# Reading an antibody interface with a thioredoxin-like protein

The target is a bacterial thioredoxin-like fold domain-containing protein, possibly just one domain of it. The site combines a helix, the loop and strand that follow it, and a few neighbouring residues. The binder is an antibody Fv.

Target sequence: MSNIVEIYSAGCPACESTINLVNEVACDNCEISVLDMNDKKVSMRAKELGIARVPAVVVNGKLAECCQVKGPTAEGLKAAGIGGK

Starting binder: VH: EVQLLESGGGLVQPGGSLRLSCAASGFTLRNKAMSWVRQAPGKGLEWVSSIQGLLDITYYADSVKGRFTISRDNSKNTLYLQMNSLRAEDTAVYYCARLLVPVGSSPRHGPVWGQGTTVTVSS VL: QAVLTQPASLSASPGASASLTCTLRSGISVGDFRIYWYQQKPGSPPQYLLRYYTDEYKQQGSGVPSRFSGSKDASANAGILLISGLQSEDEADYYCMIQRGTSYVFGGGTKLTVL

Folding the sequences together gives this model.
């Protein structure tokens, strides 16, 4: 079973930092995708998930609350289920 | 053992079409970020396309956008690159690659490249 | 302007060290990116060497000797591949790569000659 991790990005510096941090802390079972908000399918999915700002991290279809306000930390991502066993 | 094996390269005229295949073994392609990377003779590496995630979202280099289509068949564990409207500058060795692996992975689970398949576009 | 710039060639003696640079263009910061390094010998696909994000977050490729190491020079906005104790088999092309958003970007490559 893989953990499905989606990173919603608009190409900003904070988005790049988030992409790189998530990839560094992710577990072996994590499947990571970077989703470009300029793609219409991606922006529609972001709306469905209630994503109001980027970068946003979604784990197994659930928006990770740790990362919405202060940006991601290794600890916050692990608490959201990324970087576990 | 993780392996990627490309096929489907060959000689084709400008404007022609070709479909490359990449058979994966030792891991499942489903949901993984997979890429095609090419190398023109005597030149460097150029990313061509990626497919990723649960939605099979695809991304393309500007040089191939609108002409190339990446796809995969999870039941055959195979990645494809459909190349249409081929041009001389598409001549290259085409590699199938898994370019991303999490840090928690064993070192043997790093990026994986196939041996490449050669596409020559010539009149 | 290229996103990643590498010098086209570099020469060094056996036993010496080579410092290969991968400079990011202005407007993007090396501090934000994982820098991947690949070695390629004639007739072969690229082989993964290592990646470097920070001293805490880095990875050596399987079977890659510890004399290969990664770092960054923030003042030069560059990733660095250091090869110490150069051996004749280290003669190869070396590419850096980053994931930038949804794209992967390679440097132009450096041909390392060991003489």
């Amino acid at each position: 079973m893989s953990n499905i991790v989606e990173i919603y990005s608009a190409g900003c510096p904070a988005c790049e930092s988030t992409i790189n941090l998530v990839n560094e802390v992710a577990c072996d079972n994590c499947e990571i995708s970077v989703l470009d908000m300029n793609d219409k399918k991606v922006s529609m999915r972001a709306k469905e998930l209630g994503i109001a700002r980027v970068p946003a991290v979604v784990v197994n279809g659930k928006l990770a609350e740790c990362c919405q306000v202060k940006g991601p930390t290794a600890e916050g991502l692990k608490a959201a289920g990324i970087g576990g066993k | 053992e993780v392996q990627l094996l490309e096929s489907g390269g060959g000689l084709v005229q400008p404007g022609g079409s070709l479909r490359l295949s990449c058979a994966a073994s030792g891991f499942t392609l489903r949901n993984k970020a997979m890429s095609w990377v090419r190398q023109a003779p005597g030149k460097g590496l150029e990313w061509v396309s990626s497919i990723q995630g649960l939605l099979d979202i695809t991304y393309y280099a500007d040089s191939v956008k609108g002409r190339f289509t990446i796809s995969r068949d999870n039941s055959k564990n195979t990645l494809y690159l459909q190349m249409n409207s081929l041009r001389a500058e598409d001549t290259a060795v085409y590699y199938c690659a898994r370019l991303l692996v999490p840090v928690g992975s064993s070192p043997r689970h790093g990026p994986v490249w196939g041996q490449g398949t050669t596409v020559t576009v010539s009149s | 302007q290229a996103v990643l710039t590498q010098p086209a060639s570099l020469s060094a003696s056996p036993g010496a060290s080579a410092s290969l640079t991968c400079t990011l263009r202005s407007g993007i910061s090396v501090g934000d990116f994982r820098i991947y390094w690949y070695q390629q010998k004639p007739g072969s696909p690229p082989q993964y060497l290592l990646r470097y994000y920070t001293d805490e977050y880095k990875q050596q490729g399987s079977g890659v000797p510890s004399r290969f190491s990664g770092s960054k020079d923030a003042s030069a906005n560059a990733g660095i591949l250091l090869i110490s104790g150069l051996q004749s088999e280290d003669e190869a092309d070396y590419y850096c790569m980053i994931q930038r958003g949804t794209s992967y970007v390679f440097g132009g490559g450096t041909k390392l000659t060991v003489l």

All structures and outcomes here are computed, and none has been checked by experiment. Numbering runs sequentially along each chain, not by an antibody scheme. Binder residues are marked heavy or light, and unmarked residues belong to the target. The starting binder is the first lead.

## 1. Heavy Ser105Gly and light Gly101Leu

Through their backbones, heavy Ser105 hydrogen-bonds to Asp28 and light Gly101 to Glu16. What if one loses a side chain while the other gains one?

Result: The pair is predicted to be tolerated, and the current lead stays. The leucine keeps the Glu16 bond and rests against Ser9, Gly11 and Asp36. Heavy Gly104 gains a backbone bond to Ala26, but losing the Asp28 bond may offset these additions.

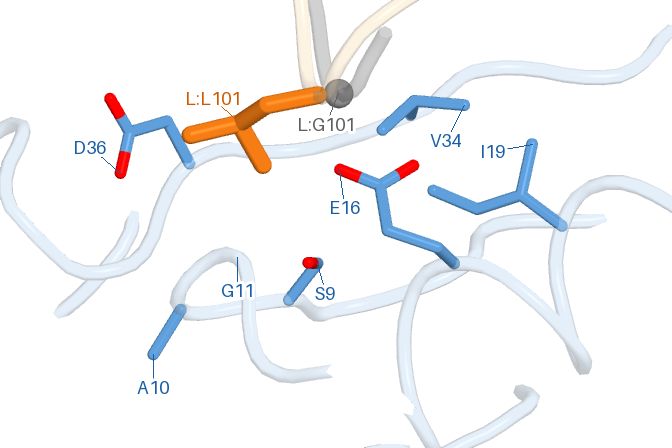
Light Gly101Leu near Ser9, Gly11, Glu16 and Asp36, with the old residue gray, the new orange and the target blue. In every panel, a dashed line is a polar contact in that particular model; some don't hold up in repeat predictions, and the text doesn't count them.

## 2. Heavy Leu100Ser and light Arg34His

Heavy Leu100 grazes Asn23, while light Arg34 hydrogen-bonds to Asn20 and lies across Asn23 and Glu24. Can shorter side chains serve?

Result: This design is expected to be a far weaker binder and is dropped. It yields no reliable model of the complex, so contacts cannot show which swap is responsible.

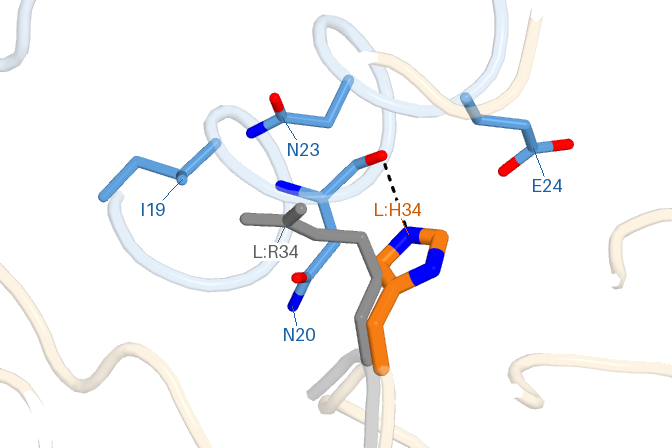
Light Arg34His with Ile19, Asn20, Asn23 and Glu24.

## 3. Heavy Leu55Arg and heavy Val103Gly

Heavy Leu55 in CDR-H2 leans on Arg45, and heavy Val103 in CDR-H3 on Glu24. What comes of trading these hydrophobic residues for arginine and glycine?

Result: A predicted gain makes this the current lead. The arginine forms a salt bridge with Glu6, despite the positive Arg45 nearby. Heavy Gly103 and heavy Gly104 bond backbone to backbone with Asn23 and Ala26, while heavy Ser105 loses its backbone bond to Asp28. Charge pairing and a closer loop fit may both contribute.

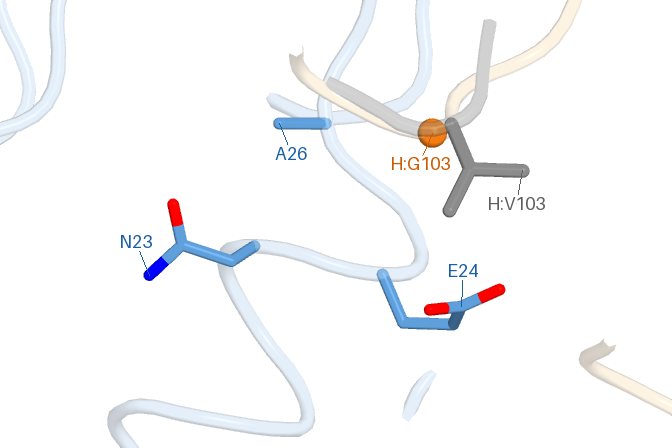
Heavy Val103Gly beside Asn23, Glu24 and Ala26.

## 4. Heavy Gln52Asn

Heavy Gln52 sits against Ser33 on the target's strand. Does shortening it by one carbon matter?

Result: Predicted binding is about level, so glutamine stays. Asparagine still meets Ser33 and hydrogen-bonds to the Val34 backbone, suggesting that either amide can reach the strand in this setting.

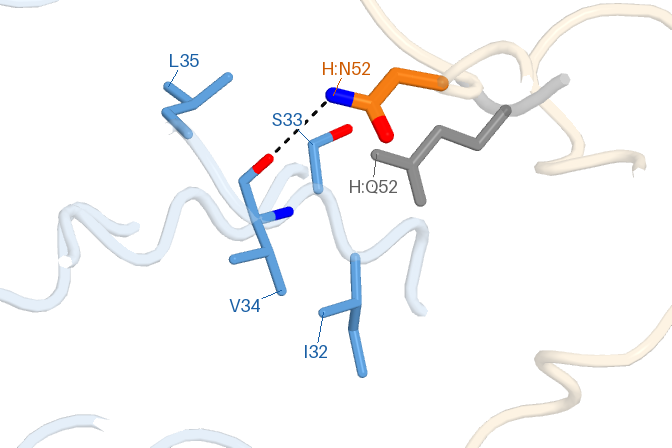
Heavy Gln52Asn beside Ser33 and Val34.

## 5. Heavy Ile57Leu and light Gly101Tyr

Heavy Ile57 touches Leu35, and the light Gly101 backbone bonds to Glu16. What do an isomer and an aromatic ring bring?

Result: The pair is predicted to be neutral and is not kept. Leucine preserves the Leu35 contact, while tyrosine covers Ser9 through Gly11 and adds hydrogen bonds to Asp36 and the Ser9 backbone. The contacts do not explain why these additions earn nothing.

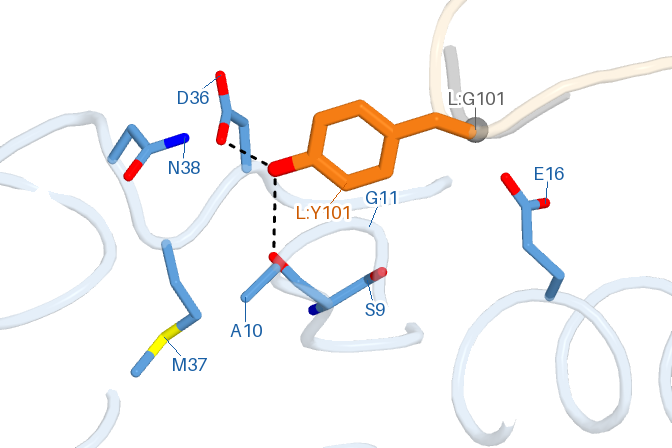
Light Gly101Tyr near Ser9, Ala10, Gly11 and Asp36.

## 6. Heavy Leu54Ala and light Phe33Tyr

Heavy Leu54 has no lasting target contact, and light Phe33 in CDR-L1 lies against Glu16. What follows from trimming the first and giving the second a hydroxyl?

Result: This is a better predicted binder, and both swaps carry forward. Tyrosine hydrogen-bonds to Glu16 and alanine brushes Ile4, though light Arg34 loses its side-chain bond to Asn20. A hydroxyl plausibly suits the carboxylate, but the swaps' effects cannot be separated.

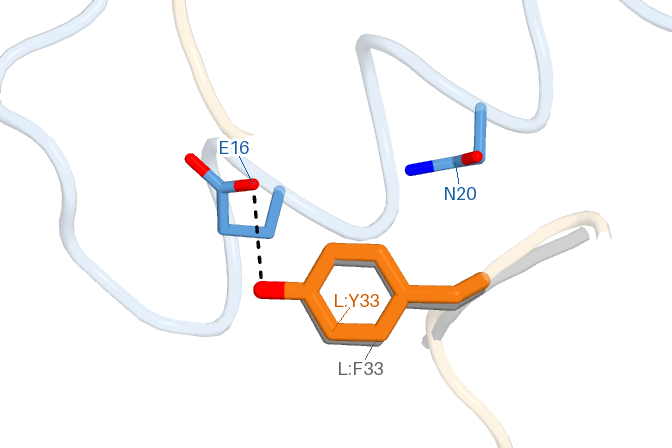
Light Phe33Tyr with Glu16 and Asn20.

## 7. Light Arg51Lys

Light Arg51, a framework residue, forms a salt bridge with Glu24. How does lysine compare?

Result: The swap is predicted to be tolerated, leaving the current lead in place. Lysine keeps the bridge, so positive charge probably matters more here than shape. Elsewhere, light Arg34 loses its bridge to Glu24 and heavy Lys32 gains one to Glu31.

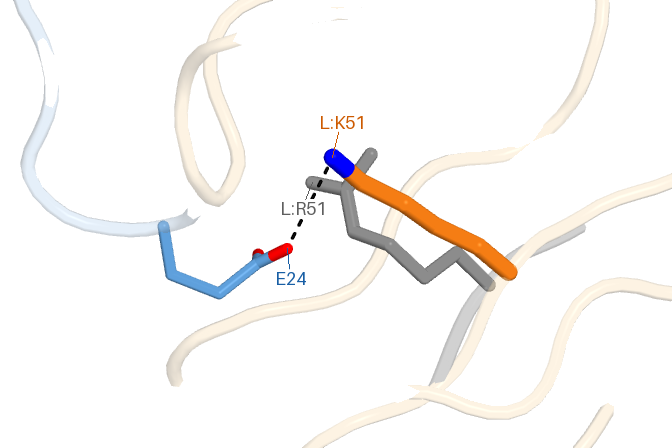
Light Arg51Lys beside Glu24.

## 8. Heavy Leu100Gln

In the current lead, heavy Leu100 presses against Asn23. What happens with a polar amide there?

Result: The swap is predicted to be advantageous and joins the current lead. Glutamine only skims Asn23, and light Gln99 now meets Ile19. Heavy His109 loses its bond to Asp28, and light Tyr53 its contact with Asn20. An amide may suit these polar surroundings, but the contacts offer no clear explanation.

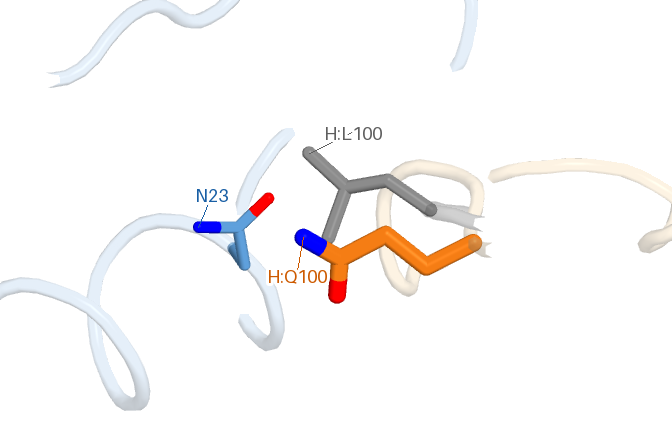
Heavy Leu100Gln beside Asn23.

## 9. Heavy Gly53His and heavy Val101Lys

Heavy Gly53 scarcely reaches Ser33, and heavy Val101 only grazes Asn23. How do larger side chains fare?

Result: The design is expected to be a weaker binder and is set aside. Histidine touches Ile4 and bonds to Ser33, while lysine brushes Asp28. CDR-H3 rearranges its hydrogen bonds, losing those from heavy Gly103 to Asn23 and heavy Ser105 to Asp28, which may outweigh the new ones.

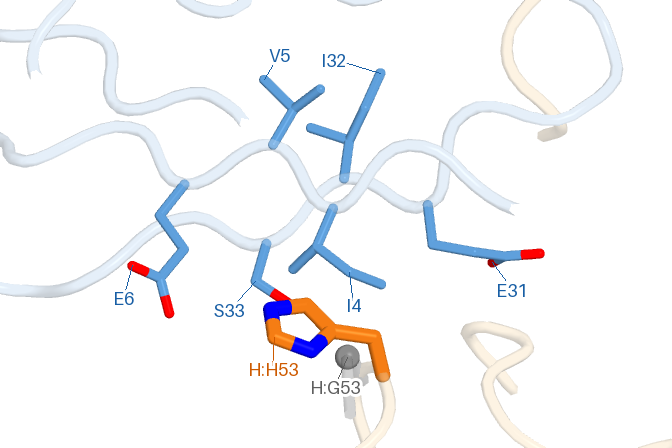
Heavy Gly53His near Ile4 and Ser33.

## 10. Heavy Ala54Gly and light Tyr57Pro

Heavy Ala54 brushes Ile4, while light Tyr57 in CDR-L2 covers Glu24 and Val25. What do glycine and proline change?

Result: Predicted binding hardly moves, and neither swap is kept. Neither new residue holds a contact with the target, while light Tyr53 regains Asn20. Both swapped positions therefore seem peripheral.

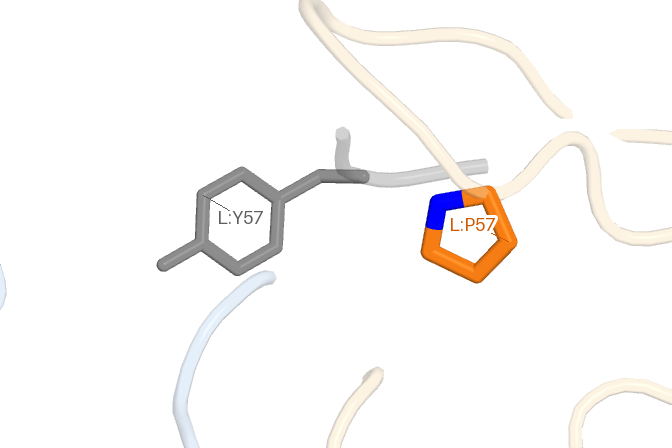
Light Tyr57Pro, with the old binder overlaid on the new pose and no target residue close enough to draw.

## 11. Heavy Gln52Asn

Heavy Gln52 now bonds to the Val34 backbone as well as touching Ser33. How does the swap from design 4 behave in the current lead?

Result: This time it brings a predicted loss, so glutamine remains. Asparagine keeps both contacts and nearby backbone groups gain bonds to Ser33, but heavy Ile57 leaves Leu35 and heavy Tyr59 loses its Val34 bond. The shorter amide's effect apparently depends on how its neighbours settle.

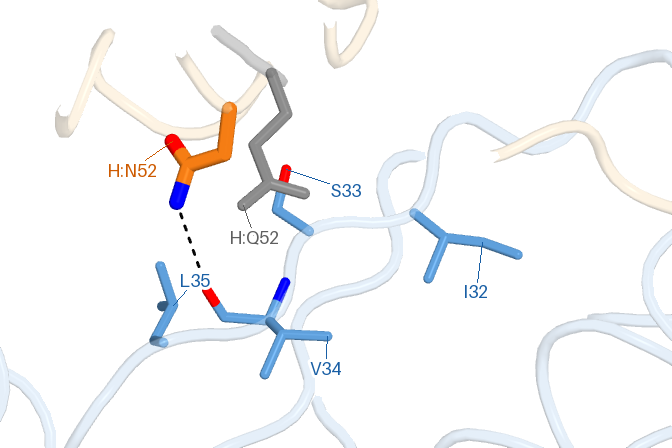
Heavy Gln52Asn with Ser33, Val34 and Leu35.

## 12. Heavy Arg55Lys and heavy Gly103Asn

Heavy Arg55 pairs with Glu6 and lies against Arg45, while heavy Gly103 bonds to the Asn23 backbone. What do lysine and asparagine do here?

Result: This is a far poorer predicted binder, and it is discarded. Asparagine keeps the backbone bond and adds one to Ala26. Lysine loses the Glu6 bridge yet stays near Arg45, so uncompensated repulsion is a plausible cause, although neither swap is tested alone.

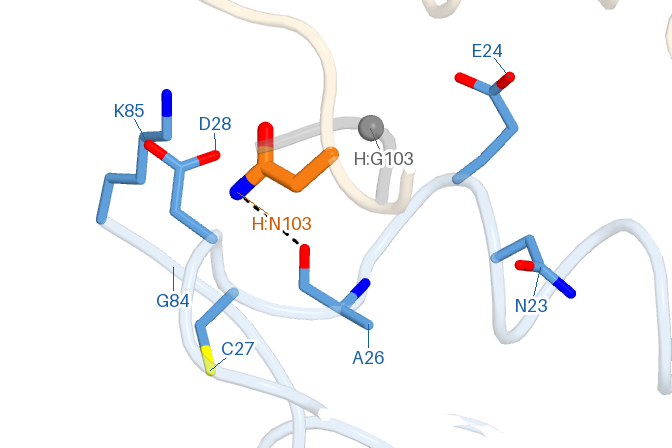
Heavy Gly103Asn near Asn23 and Ala26.

## 13. Heavy Ala54Val and light Tyr53Trp

Heavy Ala54 just reaches Ile4, and light Tyr53 rests on Leu21 and Glu24. Does extra bulk make a difference?

Result: No clear change is predicted, and the current lead stands. Valine still only brushes Ile4, while tryptophan spans Ser17, Asn20 and Leu21. Lost CDR-L1 hydrogen bonds to Glu16 and Asn20 may cancel new heavy-chain bonds to the strand.

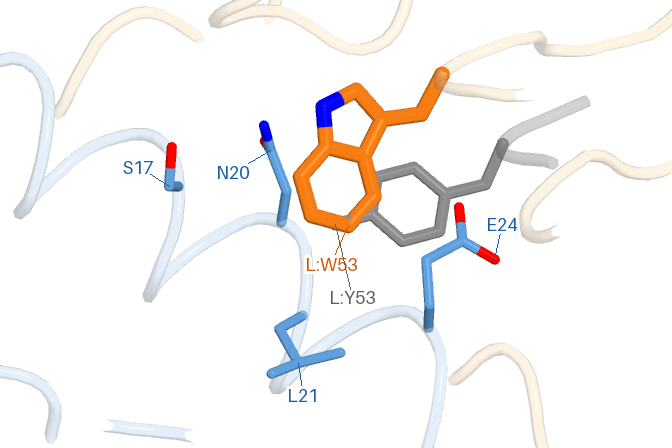
Light Tyr53Trp with Ser17, Asn20, Leu21 and Glu24.

## 14. Light Arg34Ser and light Tyr57Leu

Light Arg34 lies along Asn20 and Asn23 and bridges to Glu24, while light Tyr57 covers Glu24 and Val25. What if both shrink?

Result: The pair is predicted to be tolerated but is not adopted. Serine keeps the backbone bond to Asn20 and hydrogen-bonds to Glu24, and leucine retains tyrosine's partners. These substitutes apparently suffice, perhaps helped by light Arg51 settling against Glu24.

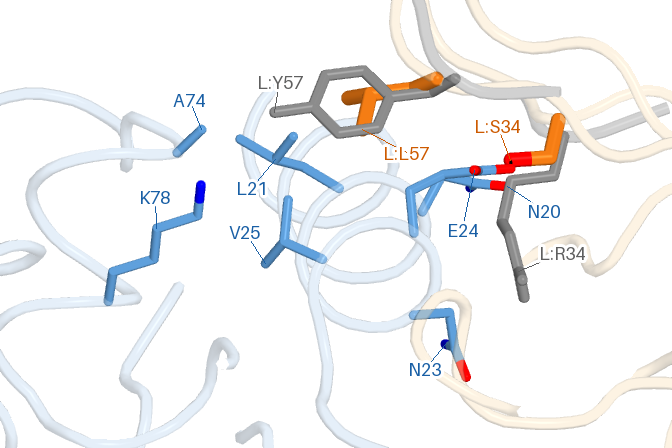
Light Arg34Ser and light Tyr57Leu near Asn20, Glu24 and Val25.

## 15. Heavy Pro102Arg and heavy Ser106Glu

Heavy Pro102 sits on Ala26, and heavy Ser106 has no consistent target partner. How does CDR-H3 respond to added charges?

Result: The swaps are predicted to be damaging and are left behind. Arginine bridges to Glu31 and bonds to the Asp28 and Cys30 backbones, while glutamate finds no partner. These contacts do not explain the loss, though giving up proline's rigidity or adding a carboxylate near an acidic surface might.

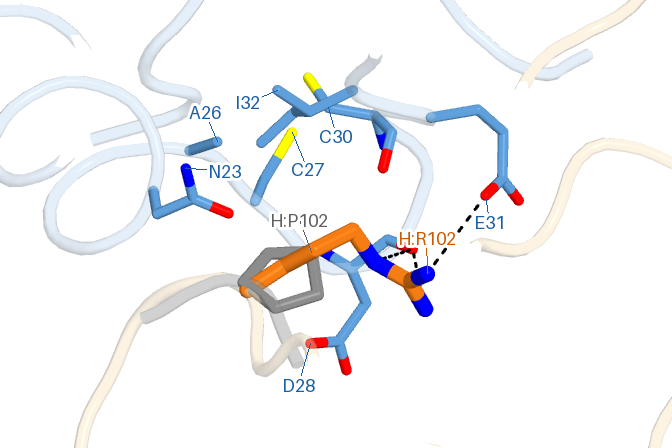
Heavy Pro102Arg near Ala26, Asp28, Cys30 and Glu31.

## What the predictions favor

Design 8 is the best overall and is expected to be a far stronger binder than the start, with a confidently modelled interface. It carries heavy Leu54Ala, heavy Leu55Arg, heavy Leu100Gln, heavy Val103Gly and light Phe33Tyr.

Final binder: VH: EVQLLESGGGLVQPGGSLRLSCAASGFTLRNKAMSWVRQAPGKGLEWVSSIQGARDITYYADSVKGRFTISRDNSKNTLYLQMNSLRAEDTAVYYCARLQVPGGSSPRHGPVWGQGTTVTVSS VL: QAVLTQPASLSASPGASASLTCTLRSGISVGDYRIYWYQQKPGSPPQYLLRYYTDEYKQQGSGVPSRFSGSKDASANAGILLISGLQSEDEADYYCMIQRGTSYVFGGGTKLTVL

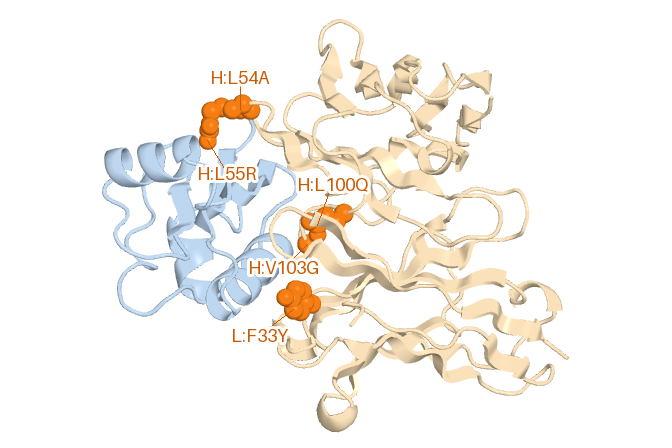
The final complex, with the target pale blue, the binder pale orange and side chains that differ from the start as orange spheres.

Along the helix, the predictions favor hydrogen-bond donors and positive charge facing the acids: light Tyr33 at Glu16, and arginine or lysine at light 51 for Glu24. Light-chain backbone groups hold Asn20, and an aromatic ring at light 53 covers Leu21. In CDR-H3, they favor glutamine over leucine at heavy 100 and a compact Pro-Gly-Gly at heavy 102 to 104, whose backbone meets Asn23 and Ala26.

On the strands, they favor heavy Arg55 reaching Glu6, heavy Lys32 pairing with Glu31, an aliphatic residue at heavy 57 against Leu35, and heavy Gln52 and heavy Tyr59 bonding to the target's backbone. Heavy 54, light 57 and light 101 accept varied side chains.

The predictions argue against shortening heavy Gln52 in the final design and against the paired swaps of designs 2, 9, 12 and 15, all of which alter heavy 100 to 103, although individual blame remains uncertain. Added contacts alone do not ensure a predicted gain, especially when existing ones are displaced.